# Design review: a nanobody against an acyl-CoA thioesterase

The target was an acyl-CoA thioesterase from *Amycolatopsis magusensis*.

Target sequence: MGPVRLPLRVRYHECDPQGVVFNANYLAYFDMASFEFLGAVLGKPTGLSDYGVDFVVAESNVRYLRALRFDDEVVVTVRISHLGTTSMVLEFDLARGGETVATGTNRYVFVNEETLTKQAPPDELREKLVAYRTAQADPDPA

Starting nanobody, numbered sequentially along its chain: EVQLVESGGGVVQPGGSLRLSCVASRILSSIKVMAWYRQTPGNQRDWLATITKSGVTLYADSVKGRFTVSRDNAKNTVYLQMNSLRPEDTALYYCRDGDGEYWGQGTLVTVSS

Here is the predicted structure of the unmutated complex.
């Protein structure tokens, strides 16, 4: 088992007049990959609702290394880089042909699904997230 | 802060069995997730199995059907039952507290004829 992967193909409407993906659309790719992550960890993309919670993005970071162009085939990989009491950081790697072309993170805050107030994930949900984190490929020690 | 102690490693013939133990030295019934890894020289640690406090288990494809992870909460001990061992299973085996970044020192398993 490794990090969650989302294969995608760059669409025409995602590109600017120079034919490269407009920077804001990388956040849409992260969002798409986050639902793939929820599907893998929880069994379905809407699985947070089974626990009465949702998560909301509090911060996003993107590093653009190489341009993506219309019709490029990209694989987005998703890892949990941090899991706090009420927060989680997902780390995204976008690769074309095995070469990283962009990286980024989303920091999420868990909230009550109905009130949108900050709430720790219930123990069962936290257990699934931690179990997934143990099953990600472990990097070499520094 | 948790100290983890693995034991039960040794030399075994192909097709044999071993049971590894991982004991948490501070009395912590709060450890939610425990995992087993192994490492051969020059390689990254490979994930093998995970067990949650609620008893959910996950296995790497390379060991599914041969290895079984289990947990005795009263003893703060996690076990890895390894059956049908192969020479490729020769490695240093580690347990890990999945909530934190604590690792044991490892226990060596050697499978040789």
């Amino acid at each position: 088992m490794g990090p969650v992967r989302l294969p995608l193909r760059v669409r025409y409407h995602e590109c600017d007049p120079q034919g490269v993906v407009f920077n804001a659309n990388y956040l849409a790719y992260f969002d798409m990959a986050s639902f793939e992550f929820l599907g893998a960890v929880l069994g379905k993309p809407t699985g947070l609702s089974d626990y009465g919670v949702d998560f909301v993005v509090a911060e996003s970071n993107v590093r653009y290394l190489r341009a993506l162009r219309f019709d490029d085939e990209v694989v987005v990989t998703v890892r949990i880089s941090h899991l706090g009491t009420t927060s989680m950081v997902l780390e995204f790697d976008l690769a074309r042909g095995g070469e990283t072309v962009a990286t980024g993170t989303n920091r999420y805050v868990f909230v009550n699904e109905e009130t949108l107030t900050k709430q720790a994930p219930p123990d069962e949900l936290r257990e699934k997230l931690v179990a997934y984190r143990t099953a990600q490929a472990d990097p070499d020690p520094a | 802060e948790v100290q983890l102690v693995e034991s039960g490693g040794g030399v075994v013939q192909p097709g044999g069995s071993l049971r590894l133990s991982c004991v948490a030295s501070r009395i912590l019934s709060s450890i939610k997730v425990m995992a087993w890894y192994r490492q051969t020289p020059g390689n990254q640690r490979d994930w093998l199995a995970t067990i949650t406090k609620s008893g959910v288990t996950l296995y790497a494809d390379s060991v599914k059907g041969r290895f079984t992870v289990s947990r005795d909460n009263a003893k703060n001990t996690v076990y890895l039952q390894m059956n049908s061992l192969r020479p490729e299973d020769t490695a240093l085996y580690y347990c890990r507290d999945g909530d934190g970044e604590y690792w044991g020192q490892g226990t060596l398993v050697t499978v040789s004829s």

None of these binders was made or assayed; all structures and binding effects are predictions.

## 1. V33N and R96F

Together, V33N and R96F likely made the nanobody a looser binder than the starting design, which remained the incumbent. In CDR1, V33 had rested against target V130, while R96 in CDR3 had only grazed target T134 and D138. The variant could not be placed reliably on the target, so its contacts offered no explanation.

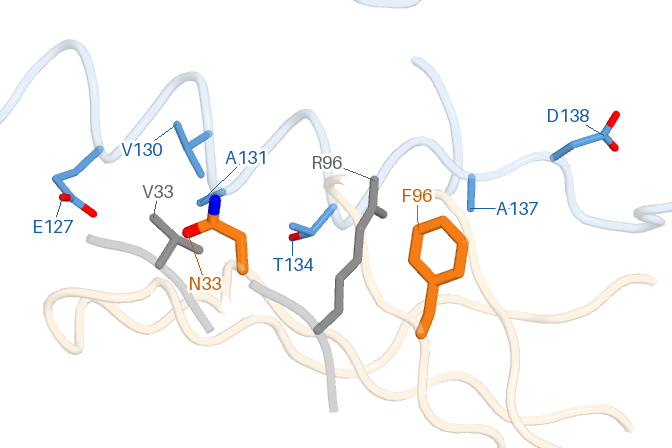
V33N and R96F near target E127, V130, T134 and D138, with old side chains gray, new ones orange and target residues blue. Throughout, dashed lines are the polar contacts of just the one model drawn; the text counts only contacts that most of the models share.

## 2. K53Y and D99G

Carrying K53Y and D99G, the binder was predicted to attach about as firmly as the incumbent, and neither change was kept. Tyrosine at CDR2 position 53 brushed target E127, just as lysine had. In CDR3, G99 lost the backbone hydrogen bond between D99 and target R133 and only skimmed target V130.

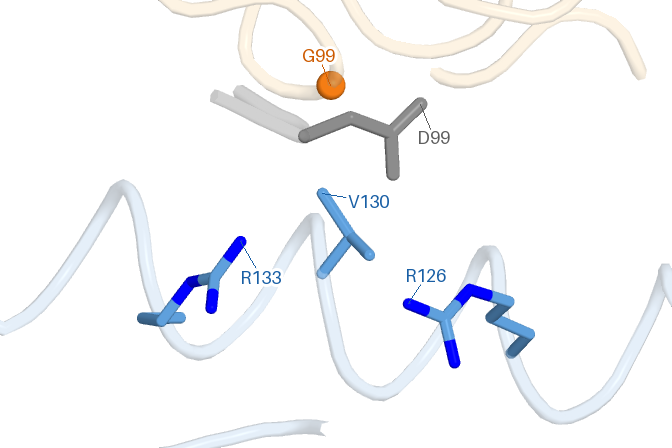
D99G beside target R126, V130 and R133.

## 3. D99E and E101D

With D99E and E101D in CDR3, the computed affinity rose, and this variant became the incumbent. Position 99 traded its backbone hydrogen bond to target R133 for a salt bridge with target R126, plausibly because glutamate carries its charge one methylene farther than aspartate. Position 101 had no stable target contact before or after. The salt bridge was the likelier explanation, although neither change was tried alone.

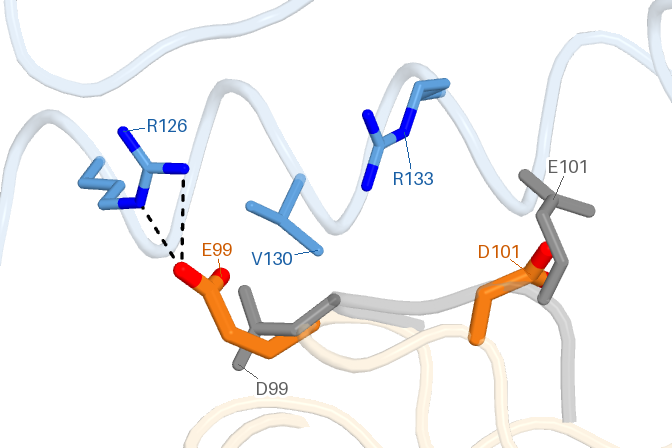
D99E and E101D with target R126, V130 and R133.

## 4. T52H and S54L

Where T52H and S54L were made in CDR2, predicted affinity fell far below the incumbent's. T52 had lightly touched target E127 and A131, and S54 had hydrogen-bonded to E127. No dependable binding pose emerged for the variant. Leucine has no hydroxyl to offer the carboxylate, and either larger side chain may have crowded the target helix.

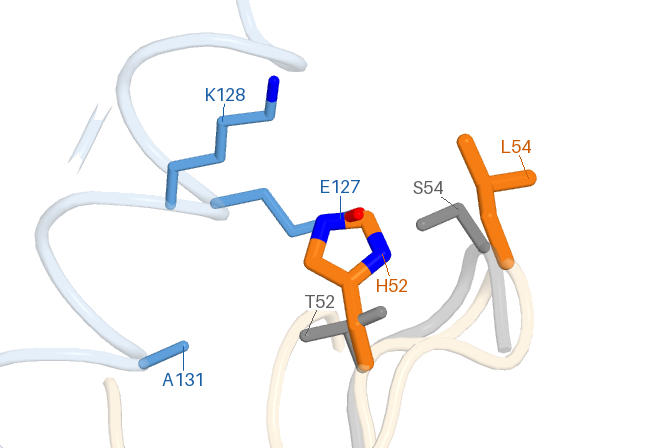
T52H and S54L laid onto the earlier design's pose, with target E127, K128 and A131.

## 5. T50L and S54N

The CDR2 changes T50L and S54N sharply reduced modelled binding, and the incumbent stood. T50 had packed against target A131 and hydrogen-bonded to target T134, while S54 had bonded to target E127. The variant's placement was uncertain. Asparagine can still donate a hydrogen bond, so its extra size, or leucine's bulk and lack of a hydroxyl, may have mattered.

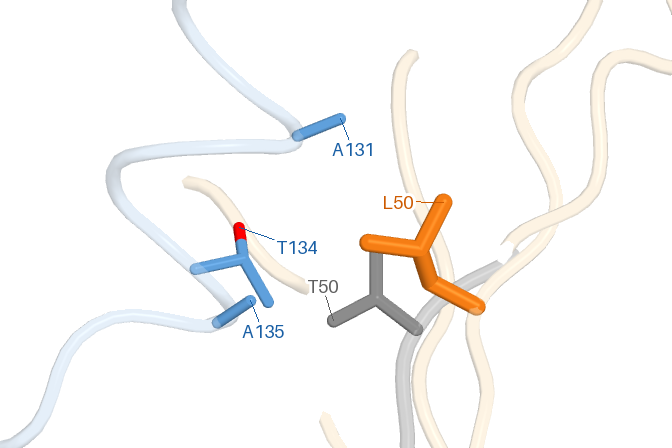
T50L with target A131, T134 and A135.

## 6. T50Y and R96I

Assessed with T50Y in CDR2 and R96I in CDR3, the binder was predicted to underperform the incumbent by a wide margin. The changes replaced the threonine lying against target A131 and T134 and an arginine at the fringe of T134, leaving no trustworthy pose. An aromatic ring may have been too large for position 50, but its effect could not be separated from that of R96I.

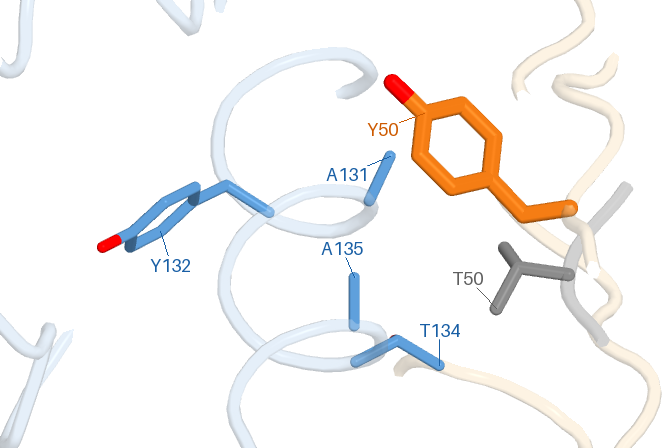
T50Y with target A131, Y132, T134 and A135.

## 7. V56F

V56F likely made the nanobody a tighter binder than the incumbent, and it was carried forward. Valine at this CDR2 position had made no lasting target contact, whereas phenylalanine reached target K128 and A131. A lysine's hydrocarbon stem and an alanine's methyl group both offer nonpolar surface, which the ring probably helped bury. Elsewhere, binder K32 gained a salt bridge with target D123.

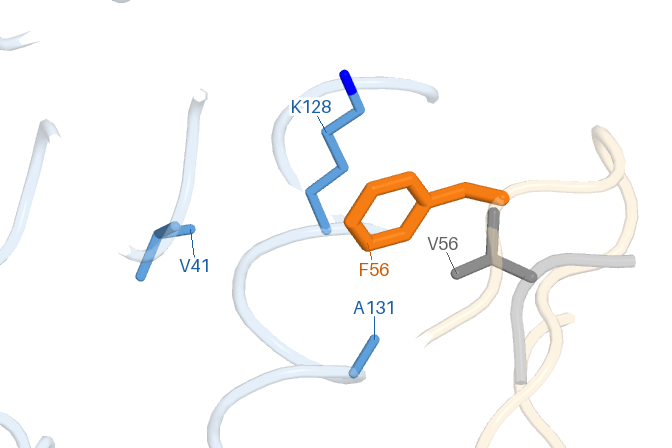
V56F with target V41, K128 and A131.

## 8. K53R

Carrying K53R in CDR2, the binder was expected to attach with about equal firmness, so the incumbent kept K53. Lysine had made only glancing contact with target E127, while arginine formed salt bridges with target D123 and E127. However, binder K32 now lay close to the likewise positive target R126. That repulsion, or the cost of stripping water from charged groups, may have cancelled any gain.

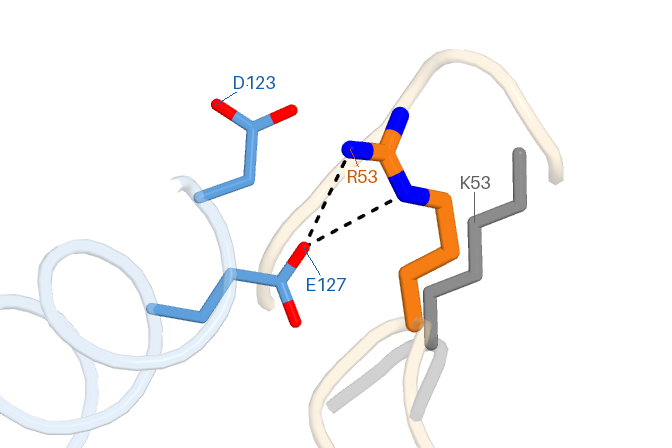
K53R with target D123 and E127.

## 9. F56Y

With F56Y, predicted affinity stayed roughly where it was, and the incumbent retained phenylalanine. Both rings lay against target K128 and A131. This suggested that the ring was the useful feature at this CDR2 position, with the added hydroxyl merely tolerated.

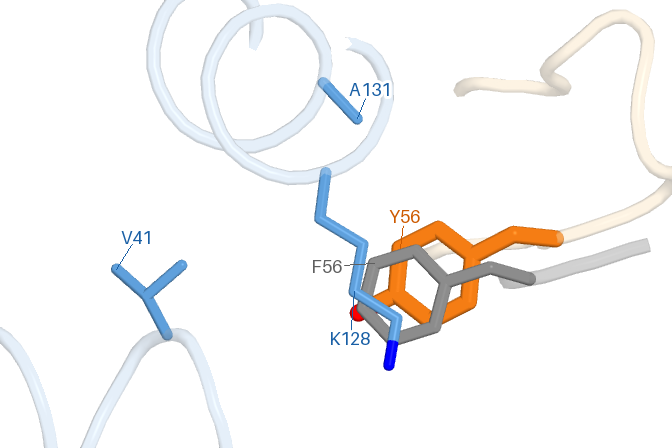
F56Y beside target V41, K128 and A131.

## 10. G98V

Where G98V was made in CDR3, computed affinity climbed, giving a new incumbent. Glycine had only skirted target V130, R133 and T134, whereas valine supplied a side chain that packed against T134. Binder A35 and W47 lost their packing with that threonine, and binder Y37 lost its hydrogen bond to the T134 backbone. The new packing, perhaps helped by a stiffer loop, apparently outweighed those losses.

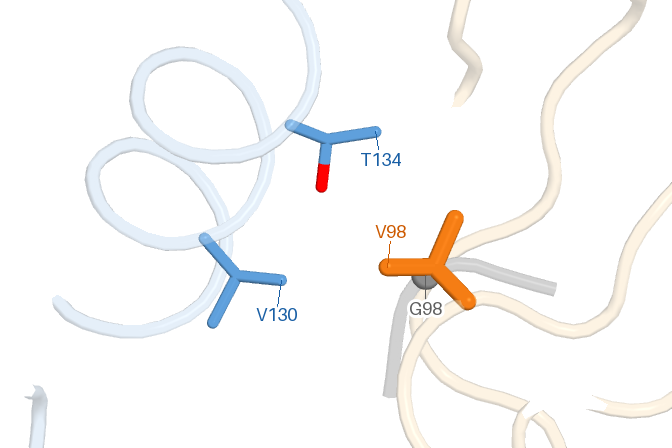
G98V with target V130 and T134.

## 11. Y59P and R96L

Y59P and R96L together reduced predicted binding and were dropped. Position 59 in CDR2 grazed target M1 before and after, while position 96 in CDR3 lost a marginal contact with target T134. These small differences did not explain the result. Proline may have disturbed the nanobody's own backbone, but neither change was isolated.

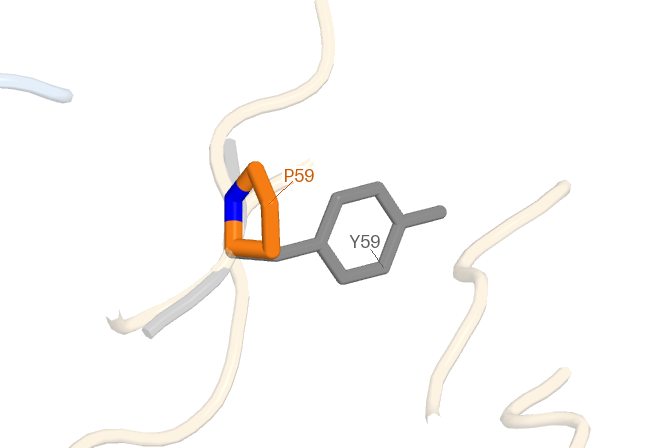
Y59P, with no target residue near enough to be drawn.

## 12. V33N

Assessed with V33N alone, the binder underperformed the incumbent in predicted affinity. The CDR1 valine had packed against target E127 and V130; asparagine instead hydrogen-bonded to the E127 backbone. The salt bridges from binder K32 to target D123 and from binder E99 to target R126 disappeared, as did the contact of binder F56 with target A131. A polar amide seemed a poor substitute for nonpolar packing here.

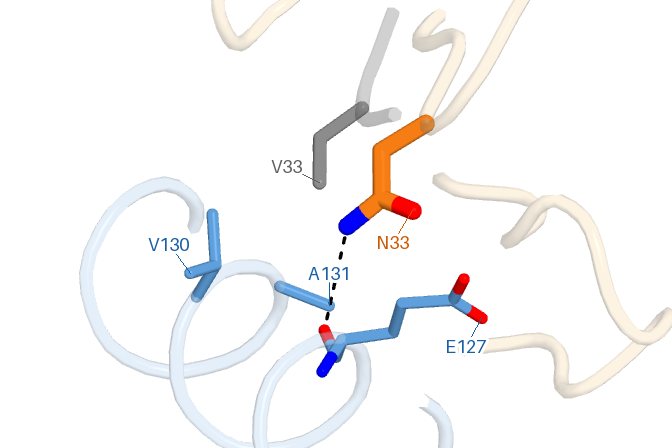
V33N with target E127, V130 and A131.

## 13. S54R

S54R likely made the nanobody a looser binder than the incumbent, and it was not kept. The CDR2 serine had engaged target E127 through backbone and side-chain hydrogen bonds. Arginine replaced these with salt bridges to target D123 and E127 and packing against target E124 and E127. Despite the matching charge, a long, flexible side chain apparently could not make up for serine's close hydrogen bonding.

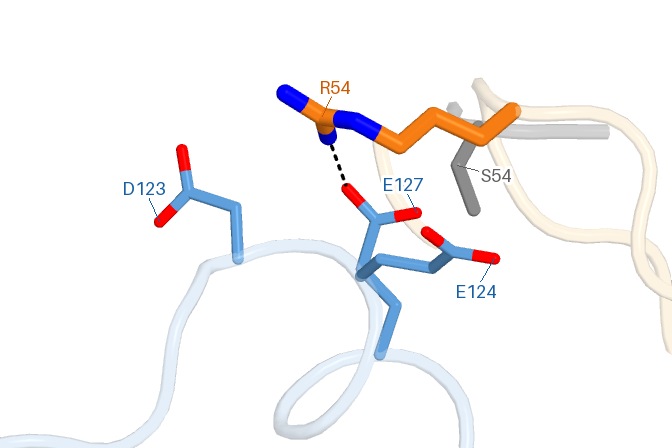
S54R with target D123, E124 and E127.

## 14. F56S and V98P

Carrying F56S in CDR2 and V98P in CDR3, the binder was predicted to attach far less firmly than the incumbent. F56 had covered target K128, A131 and Y132, but serine scarcely reached K128. Proline kept the contact that valine had made with target T134. The contacts pointed to the missing ring, although proline could also have strained its loop.

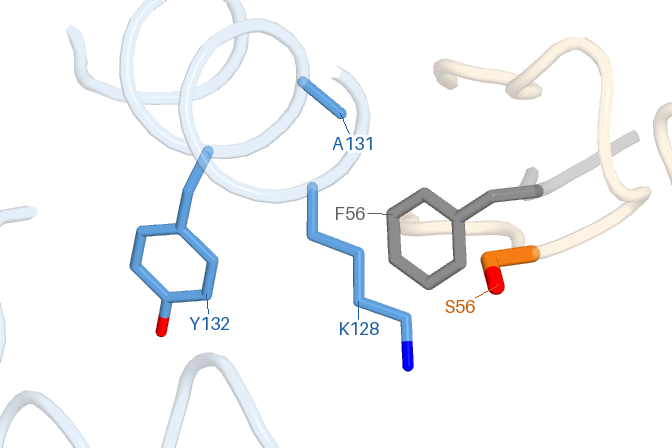
F56S with target K128, A131 and Y132.

## 15. F56A

With F56A alone, modelled affinity fell steeply, and the incumbent held. Alanine preserved none of the ring's packing against target K128, A131 and Y132. Nearby in CDR2, S54 lost a hydrogen bond to target E127 and L58 lost contact with Y132. New contacts from binder V33 to target A131 and from binder W47 to target T134 did not compensate. The ring may therefore have also helped seat its neighbours.

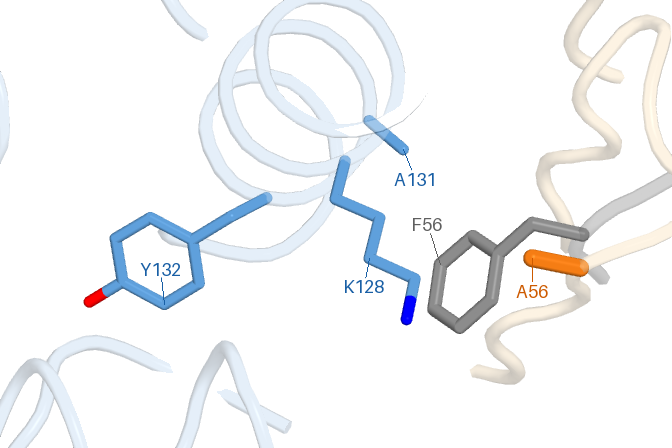
F56A beside target K128, A131 and Y132.

## 16. T52R and S54H

Where T52R and S54H were made in CDR2, predicted affinity dropped sharply, and both were discarded. In the incumbent, T52 had leaned on target E127 while S54 hydrogen-bonded to it. The variant gave no reliable arrangement to inspect. As with T52H and S54L, larger side chains may have left too little room for E127.

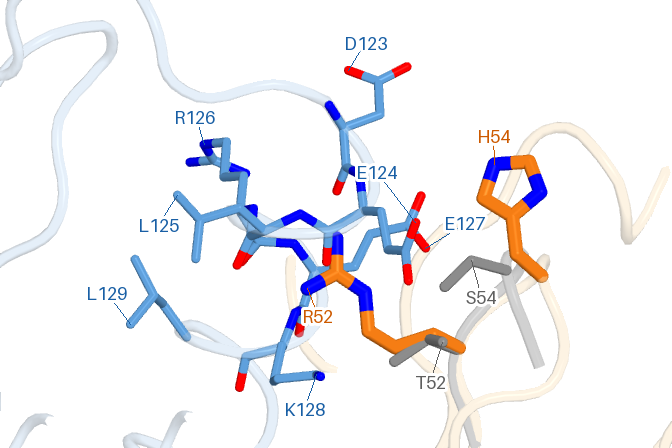
T52R and S54H laid onto the earlier design's pose, with target residues D123 through L129.

## The best design

The best design was variant 10, which carried V56F, G98V, D99E and E101D. It was predicted to bind far better than the starting nanobody, although its interface was modelled with only moderate confidence.

Final sequence: EVQLVESGGGVVQPGGSLRLSCVASRILSSIKVMAWYRQTPGNQRDWLATITKSGFTLYADSVKGRFTVSRDNAKNTVYLQMNSLRPEDTALYYCRDVEGDYWGQGTLVTVSS

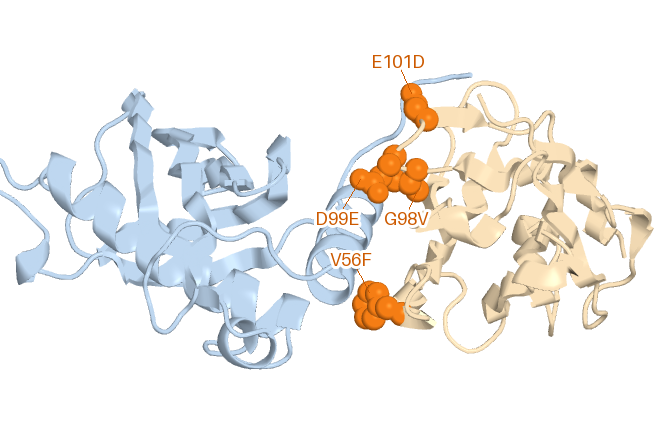
The whole final complex, with the target pale blue, the binder pale orange and the side chains that differ from the start as orange spheres.

## What this target wants from a binder

The predictions favored a binder covering the target's helical stretch from D123 to A135. The clearest preference was for an aromatic ring at binder position 56, against target K128, A131 and Y132: phenylalanine and tyrosine served about equally, valine less well and alanine far less well. Valine was preferred to asparagine at binder position 33, against target E127 and V130, and to glycine at position 98, against target T134. Binder W47 and L58 added packing but were never varied.

Around target E127 and A131, the favored designs kept the binder's small hydroxyl-bearing T50, T52 and S54. Every variant that enlarged any of them fared worse, although only position 54 was changed alone. These designs also paired binder K32 with target D123 and binder E99 with target R126, though E99 arrived together with D101.

The predictions argued against removing the ring at position 56, putting a polar amide at 33, or adding bulk at 50, 52 and 54. Extra salt bridges were no assurance of improvement: arginine reached the target's acidic residues from both 53 and 54, and neither change raised the predicted affinity.